# Pairing a minibinder with thioredoxin

How does a small protein grip a surface that offers little charge? This site on bacterial thioredoxin, a disulfide-reducing protein, combines nonpolar side chains with exposed backbone, whose polar groups need partners once water is displaced.

Target sequence: MATVEVTAENFNDTVREGTVLLDFWAEWCGPCKQFGPTFEAASEQHPDITFGKIDTEAEGELAQSFQIMSIPTLMIFRDGIRIYESAGALPPAALEDLITQAKALDMDEVRRKIAEQEAQN

Starting binder, 77 residues: EELIEVYRRVGPNYYVILLVYRDRRGRYRAILEVYPRDGEMYISVEFIFRDGRADYEEMLENYLRRNRDLFDYLFGR

In silico complex, binder last:
Amino acid sequence: MATVEVTAENFNDTVREGTVLLDFWAEWCGPCKQFGPTFEAASEQHPDITFGKIDTEAEGELAQSFQIMSIPTLMIFRDGIRIYESAGALPPAALEDLITQAKALDMDEVRRKIAEQEAQN
Amino acid sequence: EELIEVYRRVGPNYYVILLVYRDRRGRYRAILEVYPRDGEMYISVEFIFRDGRADYEEMLENYLRRNRDLFDYLFGR
């Protein structure tokens, strides 16, 4: 209901700003069927966050570009920066806690660390 | 579909079981289940296969390594 379909065409615009959670899934995936309802329920509890679903069968090249090897895979972006990735159908309490941590993350600190790494390369 | 291989790894506060199935068409499915030490299955995931048989033990080790931070958070390692 509150989730949106994410494809290679809208991916960059989708993750560019704000907090974005992505669920990489496939119709044949049993654990994905367990996680889907949890992800959708969270989308209704957090209207300030974008919840996107990526069908790895329809978007194979996009999934390959992120080296998705198992599903469901959850990715979290803040302002276009991937801050989290894990594979596994999470229980609702674990997903809610990750959302809380993602929203509390100090993005000025994250950007400063990224800039330091790029200066060293 | 038939269960043909099982792999297990045990940590201090959790354990994992990788279950490998083969269907009647000879296609493989690999499902990993993660359990807290004293409870019900907590996390499950299914691996993506492109070329049939794989080194399942290596897949298990790679999964655990890539998701170490999640497990440390959830299970207190």

The binder lays its strand 4 along the site, with helix 1 alongside. All structures and binding effects here are computed, and none has been tested experimentally. Each mutant is made from, and compared with, the best design so far, the incumbent. Mutations are always in the binder, and target residues are identified as such.

## Helix 1 and strand 4

Q: D69, in helix 1, has no lasting contact with the target. What does D69A do?

A: It is predicted to weaken binding, so D69 stays. Alanine makes no steady contact either, leaving the loss unexplained.

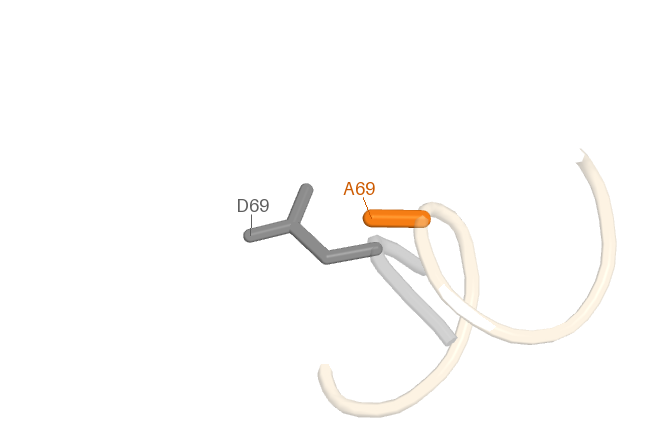
D69A, with the old side chain gray and the new one orange; target residues, blue in other close-ups, are too distant to appear. Throughout, dashed lines are the polar contacts of just the one model drawn; the discussion ignores those that don't recur across predictions.

Q: F47, on strand 4, rests against target S70. What happens with F47D?

A: Predicted affinity is much lower, and the model finds no reliable placement for the binder. Replacing a nonpolar ring with a charge probably sacrifices packing and makes burial costly.

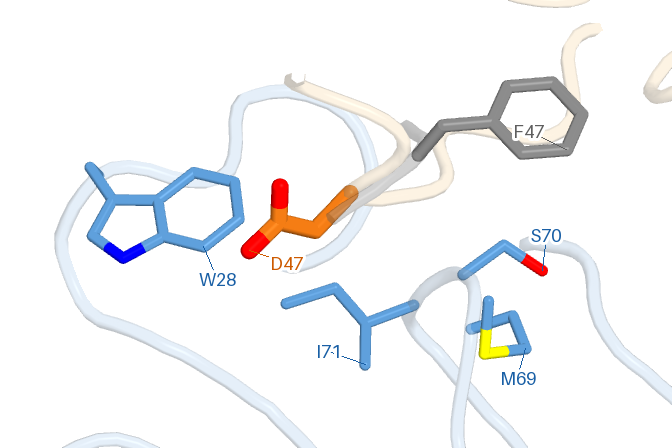
F47D overlaid on the earlier pose, near target M69, S70 and I71.

Q: On the same strand, Y42 lies against target P91. How does Y42I fare?

A: The modelled interaction gets stronger, and this mutant becomes the incumbent. Isoleucine only grazes target A89 and P91, so added contact is not the explanation. Its branched side chain may suit the strand's shape.

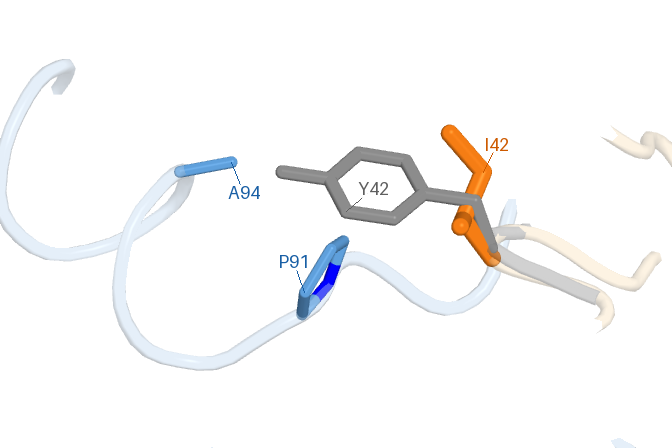
Y42I beside target P91 and A94.

## Around the loop after strand 4

Q: Loop residue F49 has no steady partner on the target. What about F49P?

A: The mutant is predicted to bind far more weakly and is dropped. Proline meets target W28 and binder L74 reaches target A94, while binder L70 leaves target L90. The binder may shift, but these contacts do not clearly explain the loss.

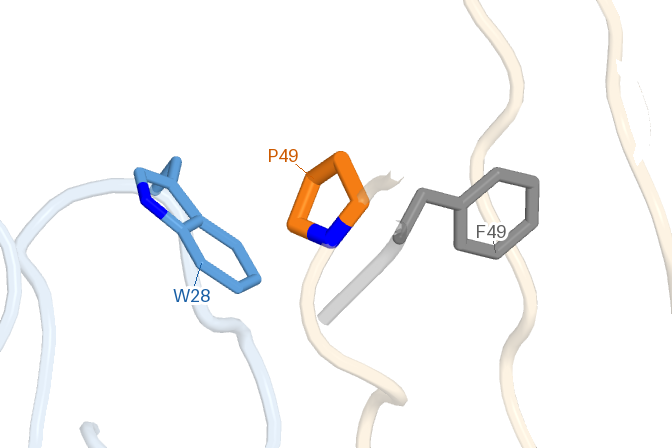
F49P next to target W28.

Q: F47 touches target S70, while in helix 1, N67 hydrogen-bonds to target A87's backbone and Y73 packs against and hydrogen-bonds to target D97. What follows from F47H+N67F+Y73L?

A: The modelled interface deteriorates sharply. H47 bonds to target M69's backbone, F67 merely leans on target A87, and L73 brushes target Q101. Binder Y63 also loses its hold on target A87. Lost hydrogen bonds may contribute, though no single mutation can be blamed.

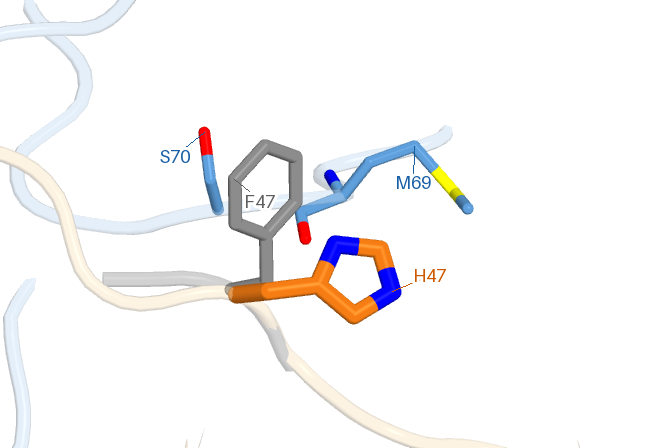
F47H with target M69 and S70.

Q: R29, on strand 3, skims target W28 and G30, and loop residue R50 skims target Q64. What does R29P+R50Y bring?

A: Predicted affinity is lower, and neither replacement keeps a steady contact. Proline may disturb strand 3, but the two effects cannot be separated.

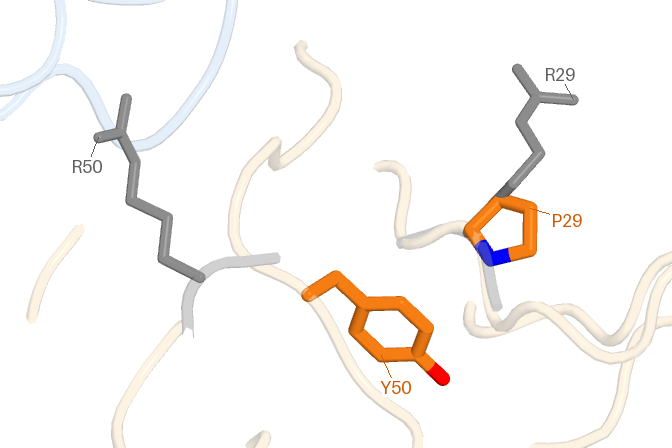
R29P+R50Y, with the old binder overlaid on the new pose and no target residue in range.

Q: F47Y adds just a hydroxyl to the ring that contacts target S70. What is the result?

A: It is predicted to weaken binding greatly. Tyrosine still touches target S70, and binder Y73 gains target A94, so the contacts offer no explanation. Together with the aspartate and histidine mutants, this suggests that position 47 dislikes polar groups.

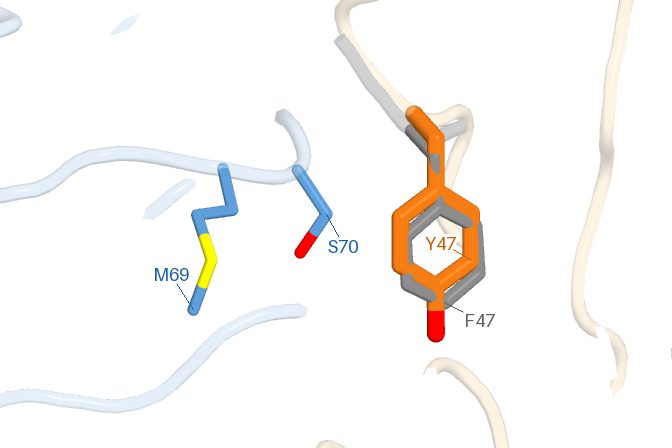
F47Y near target M69 and S70.

## Helix 1 and the paired strand

Q: Neither L60 nor D69, both in helix 1, steadily touches the target. How does L60V+D69A compare?

A: It is predicted to bind more tightly and takes over as incumbent. Neither new residue engages the target, but binder R29 gains a hydrogen bond to target W28's backbone, so the effect is presumably indirect. D69A lost out earlier, which points to L60V or the changed context, although L60V is never tested alone.

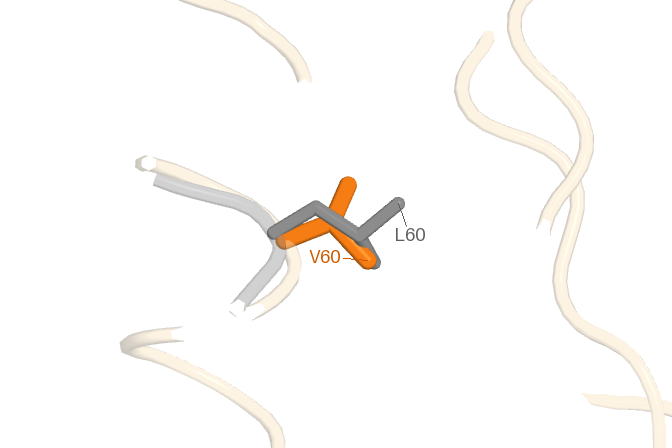
L60V, with no target residue near enough to show.

Q: E46, on strand 4, lies against target W28, C29 and P31, hydrogen-bonds to target G30's backbone, and pairs backbone to backbone with target I71. What does E46M do?

A: The modelled interaction gets much weaker. Methionine keeps the packing and pairing and adds side-chain contact with target I71, but the bond to target G30 disappears. Glutamate probably satisfies a backbone NH at the start of the target's helix, which a nonpolar side chain cannot do well.

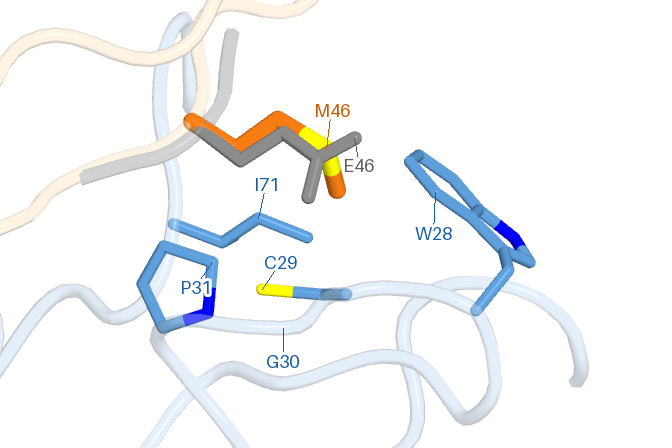
E46M among target W28, C29, G30, P31 and I71.

Q: Strand residue I43 sits on target G88. What comes of I43R?

A: Predicted affinity falls steeply. Arginine still meets target G88, and binder N67 gains a bond to target S86. However, binder V45 leaves target G88, binder L70 leaves target S86, and binder R66 loses its salt bridge to target E85. A long, charged side chain probably fits poorly against the flat surface that glycine offers.

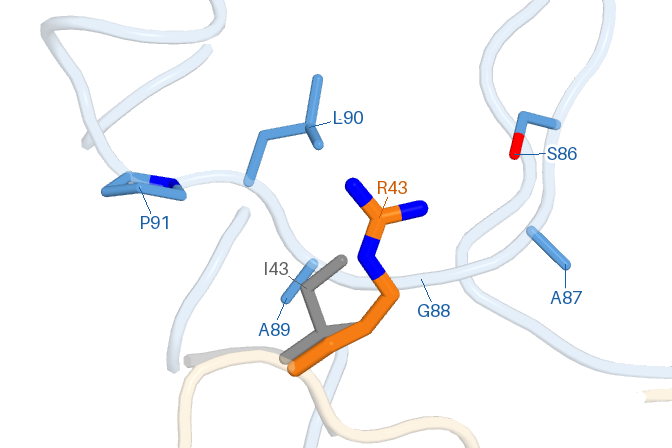
I43R facing target S86 through P91.

Q: I42 now rests on target P91, and E46 bonds to target G30. What about I42A+E46L?

A: This pair is predicted to bind much more weakly. Alanine scarcely reaches target P91, and leucine packs much as methionine did, again without the bond to target G30. Both changes may contribute.

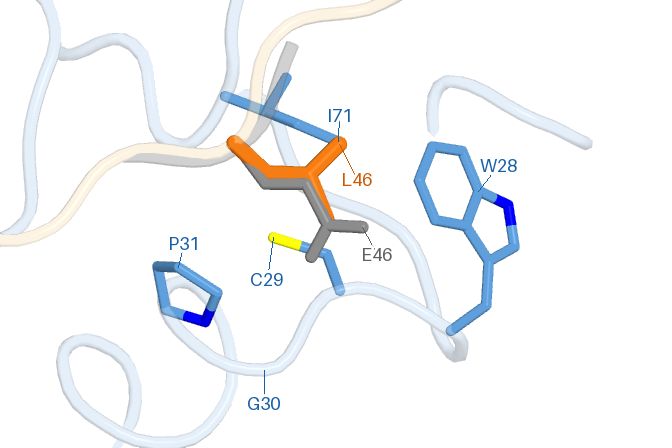
E46L beside target W28, G30, P31 and I71.

Q: In helix 1, L70 covers target S86 and L90. What if it is trimmed together with E46, target G30's partner, in E46A+L70A?

A: The modelled interface deteriorates severely, with no dependable binding pose. Removing contacts on both strand and helix may leave too little to position the binder.

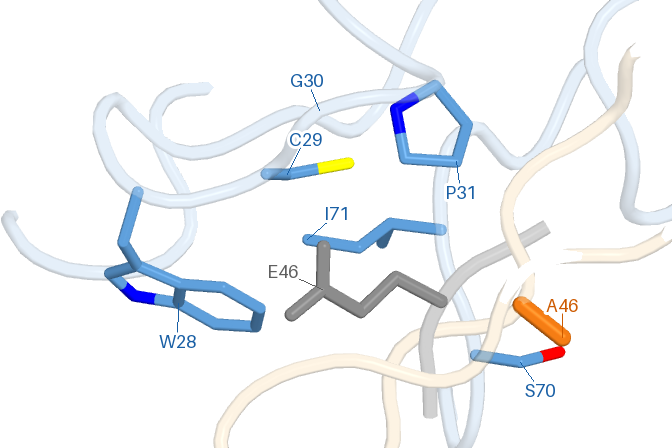
E46A overlaid on the earlier pose, near target W28, G30, P31 and I71.

Q: R66, in helix 1, forms a salt bridge with target E85 and bonds to target Q67's backbone. How does R66K fare?

A: Predicted affinity is essentially unchanged, so R66 remains. Lysine keeps the backbone bond without the salt bridge, suggesting that the bridge contributes little.

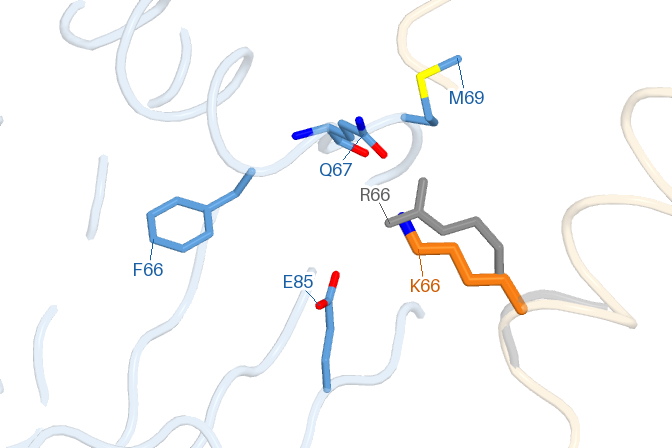
R66K with target F66, Q67, M69 and E85.

Q: With I42 on target P91 and E46 bonded to target G30, what does I42L+E46M give?

A: The modelled interaction gets weaker. Leucine keeps target P91 and binder I31 gains target P31, but the bonds to the backbones of target G30 and W28 are gone. The loss is smaller than with E46M alone, so I42L seems to compensate partly.

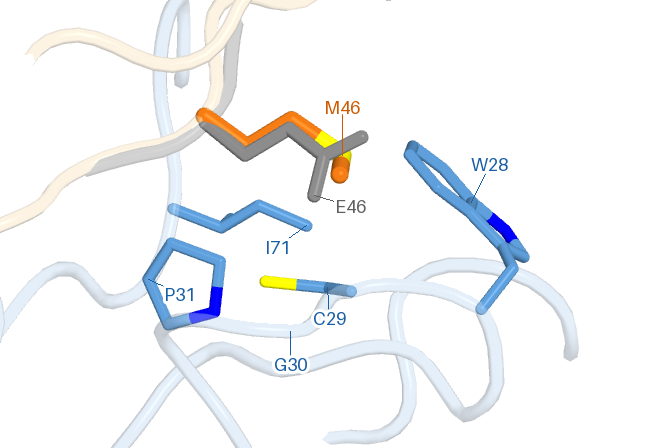
E46M against target W28, C29, G30, P31 and I71.

## The flanking loops, helix 1 and strand 4

Q: Loop residues P36 and F49 lack steady target contacts, while Y73 touches target A94 and D97 and hydrogen-bonds to the latter. What happens with P36D+F49P+Y73M?

A: The combination is predicted to strengthen binding and becomes the incumbent. D36 has no steady partner, P49 meets target W28, and M73 settles on target A94 and L98. Binder R66 gives up its polar contacts. Methionine plausibly suits that nonpolar patch, but no mutation earns the credit individually, and F49P alone fared badly earlier.

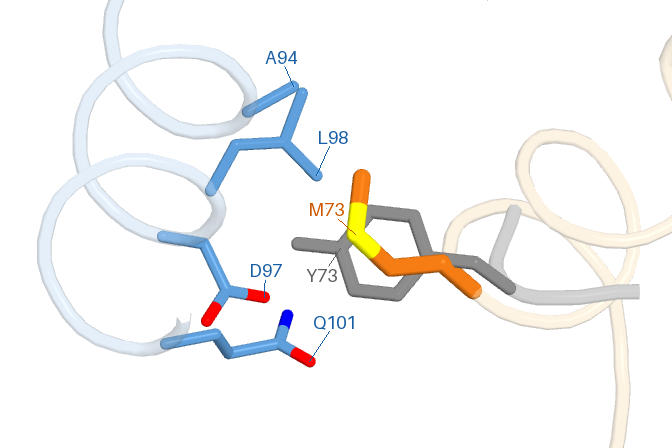
Y73M beside target A94, D97, L98 and Q101.

Q: Return to I43, lying on target G88. What does I43W do?

A: Predicted affinity is far lower. Tryptophan spreads across target G88 through P91, while binder I42, N67 and L70 lose contacts with target P91, A87 and S86, respectively. Like arginine, it probably crowds its neighbours away from the target.

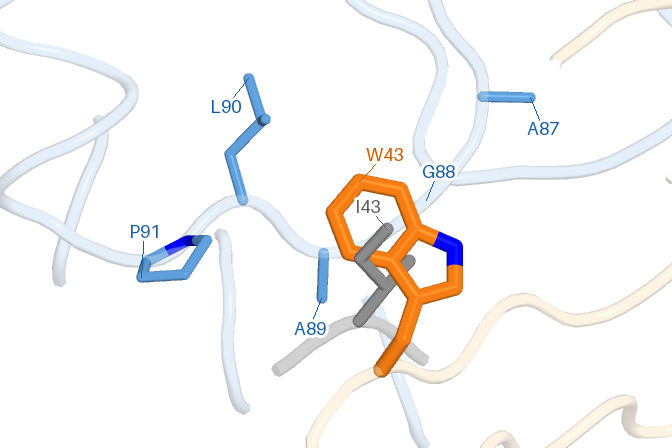
I43W over target A87 through P91.

Q: Loop residue I48 touches target W28 and M69, pairing with the latter's backbone. What about I48M?

A: The modelled interaction is about as strong as before, and I48 is retained. Methionine preserves these contacts and also reaches target I71, suggesting some latitude in nonpolar shape here.

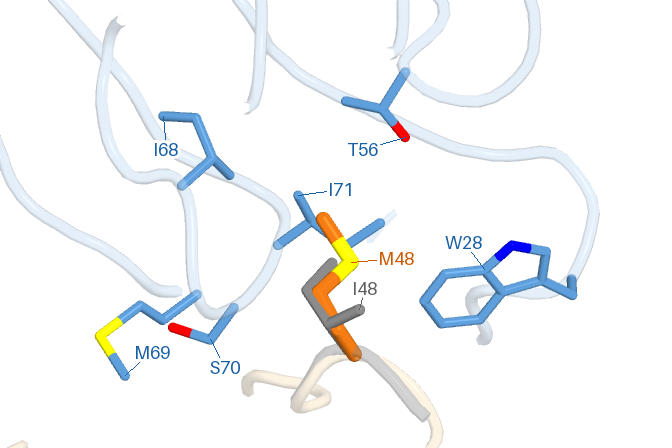
I48M among target W28, I68, M69 and I71.

Q: I42 and I43 contact target P91 and G88, respectively. How does I42V+I43V compare?

A: Predicted binding hardly changes, so the isoleucines stay. The valines keep the same partners, and compact branched side chains appear sufficient.

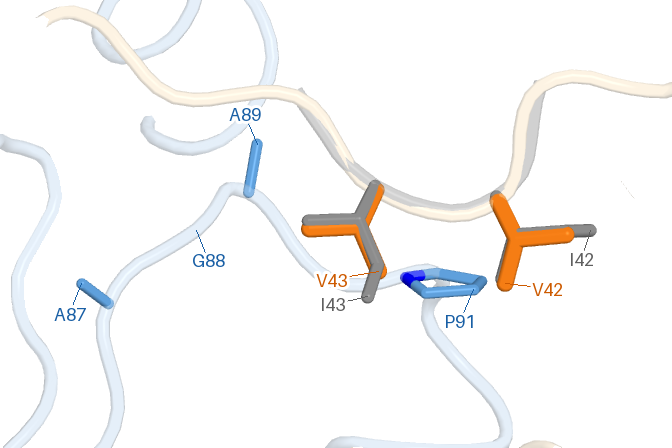
I42V+I43V along target A87, G88, A89 and P91.

Q: V45 nestles among target S70, I71, A87 and G88, E46 bonds to target G30 and I71, and F47 touches target S70. What follows from V45P+E46K+F47I?

A: The mutant is predicted to bind far more weakly, and no trustworthy pose emerges. Proline may distort the strand and lysine reverses the charge facing target G30, though their individual effects are unknown.

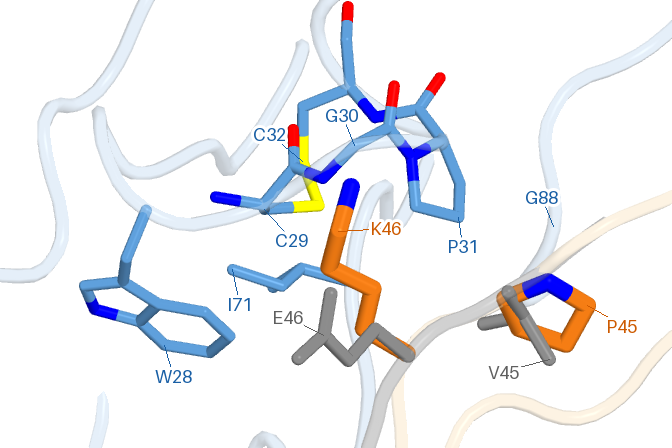
V45P and E46K overlaid on the earlier pose, near target W28, G30, P31, I71 and G88.

## What this surface asks of a binder

The best design carries P36D+Y42I+F49P+L60V+D69A+Y73M and is predicted to bind far more tightly than the starting binder.

Its sequence: EELIEVYRRVGPNYYVILLVYRDRRGRYRAILEVYDRDGEMIISVEFIPRDGRADYEEMVENYLRRNRALFDMLFGR

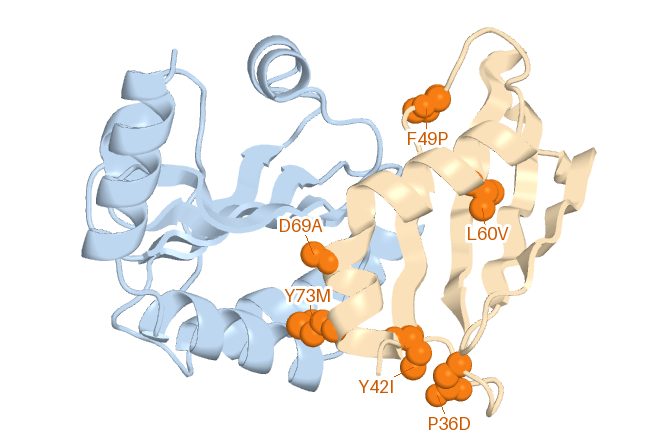
The final complex, with the target pale blue, the binder pale orange and the changed side chains as orange spheres.

The predictions favor a strand whose backbone pairs with target A89, I71 and M69 through binder positions 44, 46 and 48. They favor glutamate at 46 facing target G30, phenylalanine at 47, and compact nonpolar residues at 42 and 43, while 48 accepts isoleucine or methionine. Binder V45 packs in the middle of the site. In the binder's helix, Y63 and N67 bond to target A87's backbone, and L70 and M73 cover nonpolar surface, although none of these is tested singly.

The models argue against bulk or charge at 43, polar groups at 47, and trading the hydrogen bond at 46 for extra packing. More contact alone does not ensure higher predicted affinity, and a mutation's value can depend on the others present.